Substitutions in a nanobody designed against gas vesicle protein C

Target, gas vesicle protein C from Microcystis (possibly one domain of it): MPNEFVPSDAELQHHINQLEAKAAAHQAEANKYSEMAKGASDQERKALIEKAKQEYRDAQNCRSQANDLRKLLKQRQDQQRQKFSEATKEVMKAREEVNRQKNDGTKERLKSEKDHQVQSILKDKKEREEAARQKTLEEQRQKQMQEVARNAASLSQQPMTQLPSNQRTQG

Starting binder, a 117-residue nanobody: QVQLQESGGGLVQAGGSLRLSCAASGSTNSIFAMGWYRQAPGKQRELVAVIRSSGTKYADSVKGRFTISRDNAKNTVYLQMDSLRPEDTAVYYCNARVFLNVGLSYWGQGTQVTVSS

Co-folded model of the target and the binder:
């Protein structure tokens, strides 16, 4: 079950996208104030420059937060890949132990070249199936990430009743 | 940093209602979940309700009687408590969970709810 104490990968990606949108909005405001300052009187220019500076700081704050969340998301994805790889190794070790025990139980019949060939073929097939499964899971994960990004882009274009910038969960 | 301010607690007769509020301030964009916990004297703090983008969740003991909701514009979460019972008497704490430092949460100071028979 999803851990109630942590955000989902989808929630993280959505929040990153919202922060980038806020950063872009603040950057646009900073640029606007900077252009206005070029044509302003000396007394107006100072105030406009301070507004531009504040908007720039707000943009950089949003970017810094988005970057921190990207690091967190990458760490979680790396840890999940590590756990999956370790679980796969344990399954492969267990299957190899079962096969070895079968071979030990038939060592008096070890001269059967046909039986030896069958075991080799089954091992090769199992390895190919496991590699294909891992490849498929990775492709599905990448497609899921792309769909989340598309949904986040669509949501940021019309953010009215969609996910808020601050989300709530229970611990 | 997130700061949480609860309000709306008090004394009420059994069968009555109260509405708790929790206003979040500070780095509120960092919050992915908000909720309510309660702690009666001599007992462990227990979950009451939580709200996040994926929906709401309630403790079995309060389902159908309590409703959690949020006002995103005000960064405020509410707990509407109806059909109150003496066993609902507790200090109610607001909780917020944040995107960064996974597992980290912020707590309010708590608000006392006392339900007299």
């Amino acid at each position: 079950m999803p851990n109630e104490f942590v955000p989902s990968d989808a929630e993280l990606q959505h929040h990153i996208n919202q922060l980038e949108a806020k950063a872009a909005a603040h950057q646009a405001e900073a640029n606007k104030y900077s252009e206005m300052a070029k044509g302003a009187s000396d007394q107006e220019r100072k105030a406009l420059i301070e507004k531009a500076k504040q908007e720039y700081r707000d943009a950089q704050n949003c970017r810094s937060q988005a970057n921190d969340l990207r690091k967190l998301l990458k760490q979680r994805q790396d840890q999940q890949r590590q756990k999956f790889s370790e679980a796969t190794k344990e399954v492969m070790k267990a299957r190899e132990e079962v096969n070895r025990q079968k071979n030990d139980g038939t060592k008096e019949r070890l001269k059967s070249e046909k039986d030896h060939q069958v075991q080799s073929i089954l091992k090769d097939k199992k390895e190919r199936e496991e590699a294909a499964r891992q490849k498929t899971l990775e492709e599905q994960r990448q497609k899921q990430m792309q769909e989340v990004a598309r949904n986040a882009a669509s949501l940021s274009q019309q953010p009215m009743t969609q996910l808020p910038s601050n989300q709530r969960t229970q611990g | 940093q997130v700061q949480l301010q609860e309000s709306g607690g008090g004394l009420v007769q059994a069968g009555g209602s109260l509405r708790l509020s929790c206003a979040a301030s500070g780095s509120t964009n960092s919050i992915f979940a908000m909720g309510w916990y309660r702690q009666a004297p001599g007992k462990q703090r227990e979950l009451v309700a939580v709200i996040r983008s994926s929906g709401t969740k309630y403790a079995d003991s309060v389902k159908g009687r309590f409703t959690i909701s949020r006002d995103n514009a005000k960064n405020t979460v509410y707990l509407q408590m109806d059909s109150l019972r003496p066993e609902d008497t507790a200090v109610y704490y607001c909780n917020a969970r944040v995107f960064l430092n996974v597992g980290l949460s912020y707590w309010g100071q708590g608000t006392q709810v006392t339900v007299s028979s």

All structures and binding outcomes described here were predicted by computation, and none was measured. Residues are numbered sequentially along each chain, not by an antibody scheme.

The site comprised the target's N-terminal region and a helical segment around target Leu69. Binder Phe32, Arg97, Phe99, Leu100 and Val102 covered a largely hydrophobic surface including target Phe5, Val6, Pro7, Leu12 and Leu69. Binder Arg52, Ser53 and Lys57 engaged an acidic patch formed by target Glu4 and Glu11, while binder Asn29 hydrogen-bonded to target Lys22 and the backbone of target His15.

1. Carrying Ile31Pro, Ala33Leu, Gly35Arg and Arg52Asn, the binder was predicted to bind more weakly than the starting design, which remained the running best. Of the replaced residues, only Arg52 had made steady contacts: a salt bridge to target Glu11 and hydrogen bonds to the backbone of target Glu4 and Val6. A short, neutral asparagine probably could not reproduce these, but the variant had no reliable pose and no substitution was isolated.

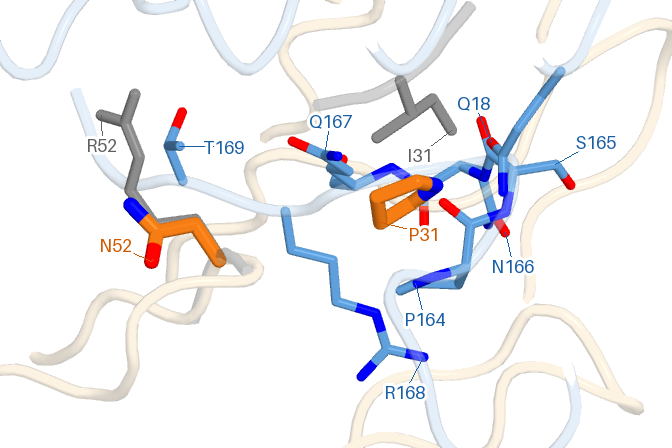
Arg52Asn and Ile31Pro overlaid on the earlier pose near target Gln18 and Pro164 to Thr169, with old side chains gray, new ones orange and target residues blue. Dashes in these pictures mark polar contacts in a single prediction; the text goes by what most predictions agree on, which may be fewer bonds.

2. For Asn95Ser, the predicted effect on binding was neutral, and the substitution was not kept. Neither side chain at this CDR3 position made steady target contact. As the pose shifted, binder Ser54 gained a hydrogen bond to target Glu11 and binder Lys57 lost its packing against target Glu4, changes that may have offset each other.

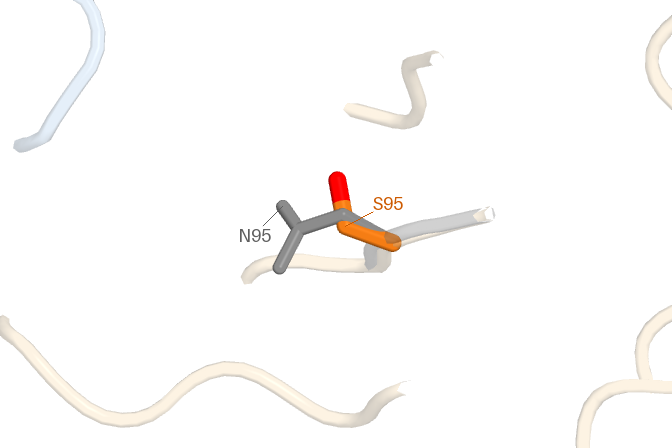
Asn95Ser, with the old binder overlaid on the new pose and no target residue near enough to draw.

3. Together, Phe32Leu, Gly35Tyr, Ile51Glu and Lys57Tyr were expected to weaken binding and were discarded. Binder Phe32 had rested against target Phe5, Val6 and Pro7, and binder Lys57 had formed a salt bridge with target Glu4. Losing the ring or the positive charge could have been costly, although the variant could not be placed with confidence.

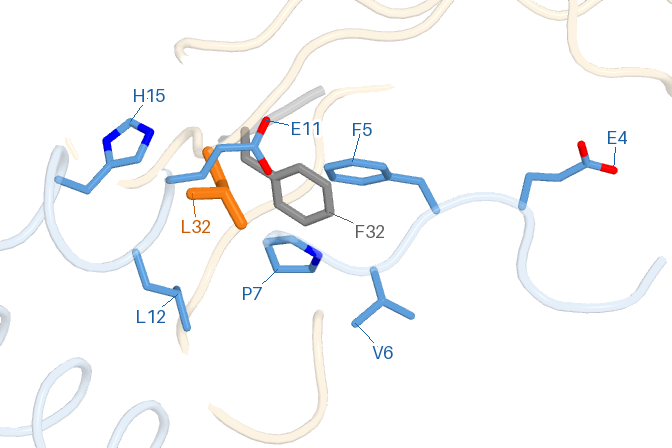
Phe32Leu beside target Phe5, Val6, Pro7 and Glu11.

4. Binding was modelled for the Ile51Leu variant, and the result was parity with the running best, which stayed unchanged. Neither isomer at this CDR2 position engaged the target steadily, consistent with tolerance of a conservative exchange. The pose shifted, and binder Lys57 no longer packed against target Glu4.

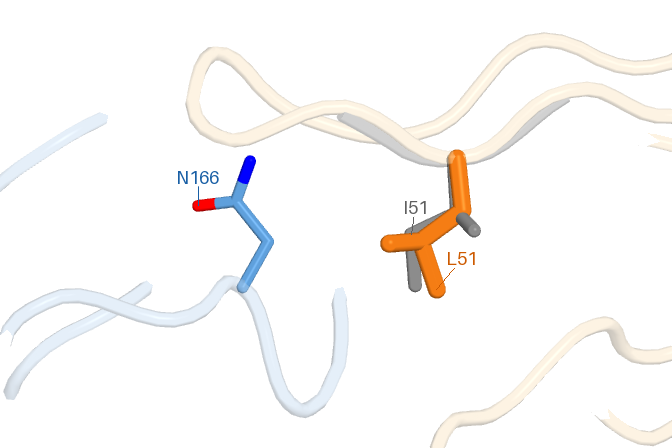
Ile51Leu near target Asn166, with the old binder overlaid on the new pose.

5. With Ser53Val, the binder roughly matched the running best in predicted binding, and serine was retained. Valine lacks the hydroxyl suited to the hydrogen bond that this CDR2 serine had made with target Glu11. That bond may therefore have been dispensable, but the variant's pose was too uncertain to show why.

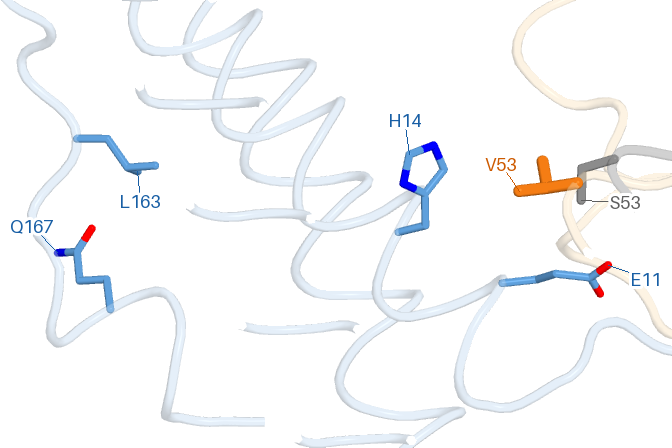
Ser53Val near target Glu11, His14, Leu163 and Gln167.

6. For Phe32Val, the computed verdict on binding was unfavorable, and phenylalanine stayed. The CDR1 ring had spanned target Phe5, Val6 and Pro7. No dependable pose emerged for the variant, but valine was presumably too small to cover this surface, despite being hydrophobic.

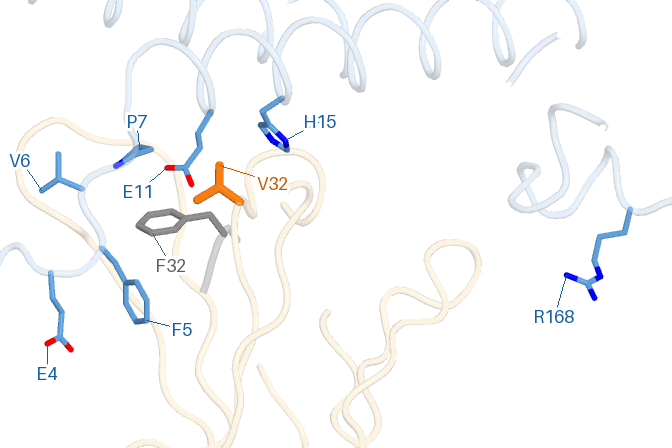
Phe32Val beside target Phe5, Val6, Pro7 and His15.

7. The combination of Phe32His, Ala33Asn, Ile51Pro and Arg97Thr was expected to make binding weaker and was dropped. It put a more polar ring in place of binder Phe32 and removed the long CDR3 arginine that had lain against target Phe5. Proline might also have disturbed the CDR2 backbone. The variant's contacts were unresolved, and these possibilities could not be separated.

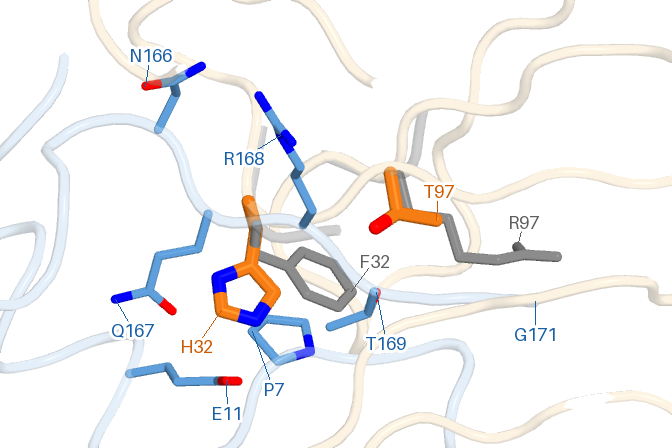
Phe32His and Arg97Thr overlaid on the earlier pose near target Pro7, Glu11 and Asn166 to Thr169.

8. Modelling of the variant with Ala33His, Arg52Ser, Lys57Asn and Arg97Thr indicated a loss of binding relative to the running best, still the starting design. The substitutions removed the binder's salt-bridge partners for target Glu4 and Glu11, along with the arginine against target Phe5. Poorer charge complementarity was a plausible cause, though there was no trustworthy pose to support it.

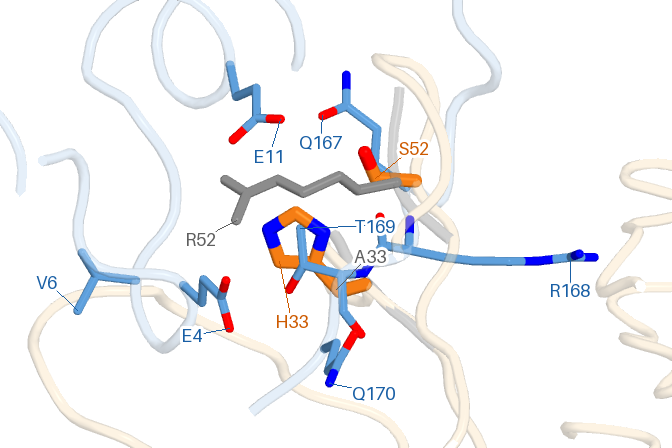
Arg52Ser and Ala33His overlaid on the earlier pose near target Glu4, Val6 and Glu11.

9. Carrying Ala33Ile, the binder formed a far stronger predicted interaction and became the running best. The CDR1 alanine had made no steady contact, whereas isoleucine reached target Phe5, suggesting that its larger aliphatic surface suited the aromatic ring. In the shifted pose, binder Asn29 gained packing against target Leu19. Around target Glu11, a hydrogen bond passed from binder Ser53 to Ser54, and packing passed from binder Phe99 to Phe32.

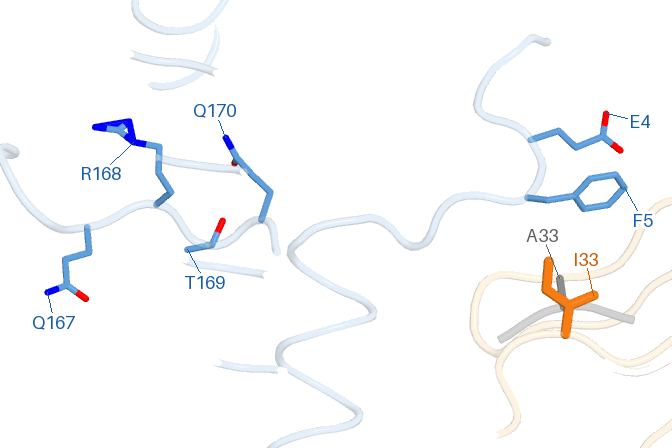
Ala33Ile beside target Glu4, Phe5 and Gln167 to Gln170.

10. For Phe99Leu, the predicted effect on binding was strongly unfavorable, so the Ala33Ile design stood. The CDR3 phenylalanine had contacted target Pro7, Leu12, His15 and Leu69, and leucine kept all but target Leu12. Binder Phe32 and Ser54 also lost their interactions with target Glu11, as did binder Leu100 with target Leu72. In this background, the smaller side chain appeared to loosen the surrounding interface.

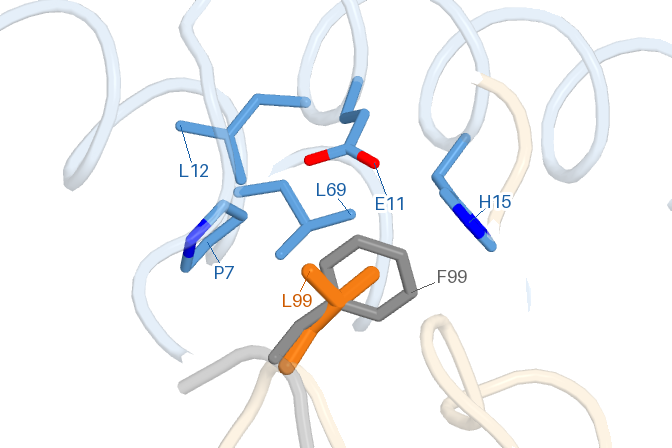
Phe99Leu among target Pro7, Glu11, Leu12, His15 and Leu69.

11. Ser30Leu, Ile33Leu, Lys57Tyr and Phe99Leu together were expected to leave binding about unchanged and were not adopted. The binder took a different pose, in which Leu30 lay against target Gln65 and Leu69, where serine had only grazed the glutamine. Binder Leu33 still met target Phe5, and binder Leu99 kept the phenylalanine's partners, including target Leu12. Binder Tyr57 gave up the salt bridge to target Glu4 and merely brushed target Met1, Pro2 and Gln146. The added packing may have balanced that loss.

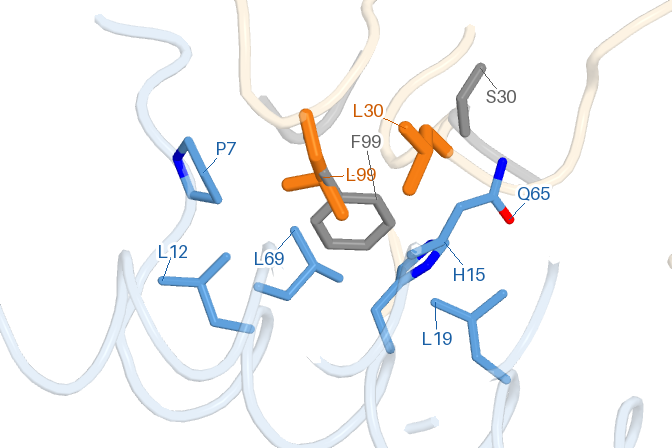
Phe99Leu and Ser30Leu near target Leu12, His15, Gln65 and Leu69, with the old binder overlaid on the new pose.

12. Binding was computed for the Asn29Arg variant, and the result was a large loss, so asparagine was kept. This CDR1 residue had hydrogen-bonded to target Lys22 and the backbone of target His15 while touching target Leu19. Arginine was probably too long for that arrangement and may have been repelled by the lysine, although its placement could not be established.

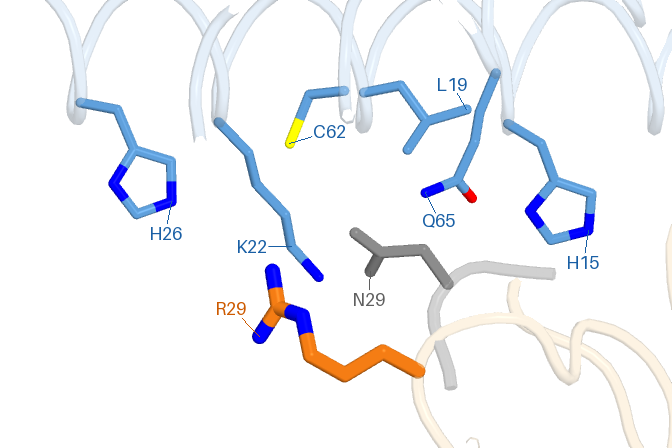
Asn29Arg near target His15, Leu19, Lys22 and Gln65.

13. With Lys57Arg, the binder was predicted to bind more strongly than the running best and replaced it. The pose shifted, but the CDR2 arginine packed against target Glu4 and formed a salt bridge with it, just as lysine had. A guanidinium group can pair well with a carboxylate, yet the contacts themselves did not explain the gain.

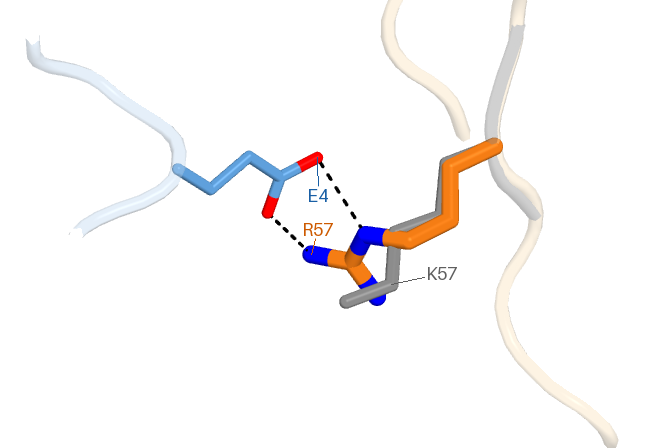
Lys57Arg beside target Glu4, with the old binder overlaid on the new pose.

14. For Ser30Leu, Phe99Leu, Gly103Gln and Ser105Ala, the computed verdict on binding was favorable, and all four were carried forward. Binder Leu30 again packed against target Gln65 and Leu69, and binder Leu99 retained target Pro7, Leu12, His15 and Leu69. The substitutions at CDR3 positions 103 and 105 removed only marginal contacts with target Glu147 and Asn151. As the pose shifted, binder Asn29 gained a hydrogen bond to target Gln65, and binder Arg52 recovered one to the backbone of target Val6. Binder Phe32, Arg57 and Val102 lost packing against target Phe5, Glu4 and Val6, respectively. This variant alone could not assign credit to any substitution.

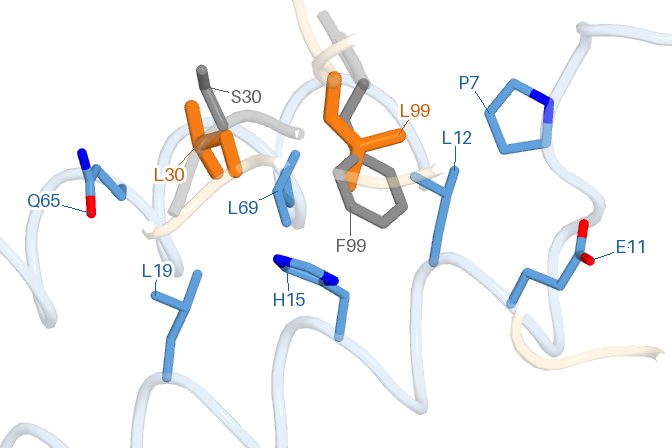
Phe99Leu and Ser30Leu among target Pro7, Leu12, His15, Leu19, Gln65 and Leu69.

15. The reversion Leu30Ser was expected to make binding far weaker, and leucine stayed. Packing against target Gln65 and Leu69 dwindled to a faint contact with the glutamine, and in the shifted pose binder Asn29 lost its hydrogen bond to that residue. This isolated binder Leu30 as an important contributor. It may also have helped accommodate binder Leu99, since both touched target Leu69 and both variants pairing Leu99 with Ser30 fared poorly.

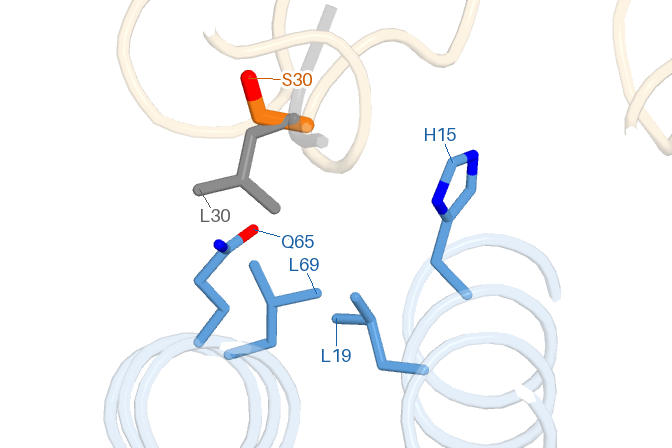
Leu30Ser near target His15, Leu19, Gln65 and Leu69.

16. Binding was modelled for the Leu30Ile variant, and the result was a large loss relative to the running best, which was retained. In a shifted pose, isoleucine lay against target His15 and Leu19 instead of target Gln65 and Leu69, and binder Asn29 lost its backbone hydrogen bond with target His15. Side-chain shape therefore seemed to matter, with branching close to the backbone apparently fitting less well.

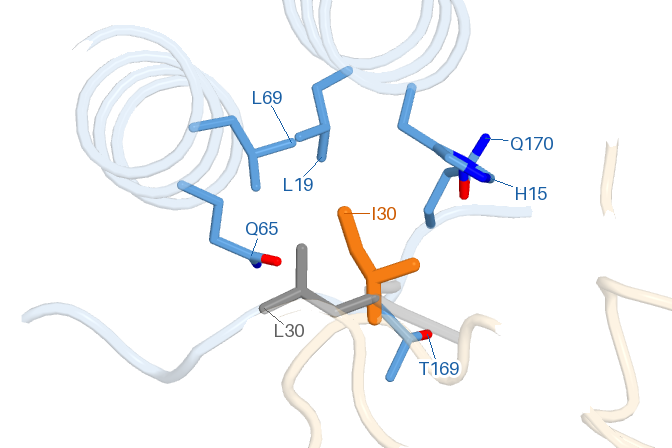
Leu30Ile near target His15, Leu19, Gln65 and Leu69.

The best design overall was variant 14, which carried Ser30Leu, Ala33Ile, Lys57Arg, Phe99Leu, Gly103Gln and Ser105Ala. It was predicted to bind far better than the starting design, and its interface was modelled with moderate confidence.

Final sequence: QVQLQESGGGLVQAGGSLRLSCAASGSTNLIFIMGWYRQAPGKQRELVAVIRSSGTRYADSVKGRFTISRDNAKNTVYLQMDSLRPEDTAVYYCNARVLLNVQLAYWGQGTQVTVSS

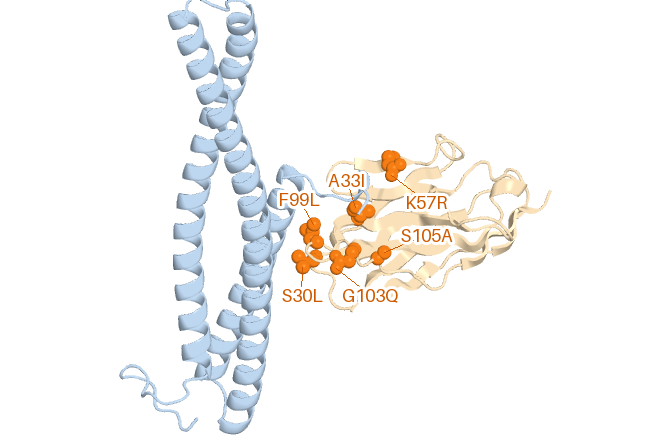
The final complex, with the target pale blue, the binder pale orange and side chains that differ from the start shown as orange spheres.

Against this target, the predictions favored well-fitted hydrophobic side chains flanked by polar and positive ones. The binder's packing came from Leu30 against target Gln65 and Leu69, Phe32 over target Pro7, Ile33 and Arg97 against target Phe5, and Leu99 and Leu100 around target Leu69. Binder position 99 accepted phenylalanine, while leucine there fared well only alongside Leu30. The favored polar arrangement placed a compact, neutral Asn29 by target His15 and Lys22, Arg52 and Ser54 by target Glu11, and arginine in preference to lysine at position 57 by target Glu4. The predictions disfavored arginine at binder position 29, isoleucine or a return to serine at 30, valine at 32 and alanine at 33. Variants lacking binder Arg52 or Arg97 also fared worse, although neither residue was replaced on its own.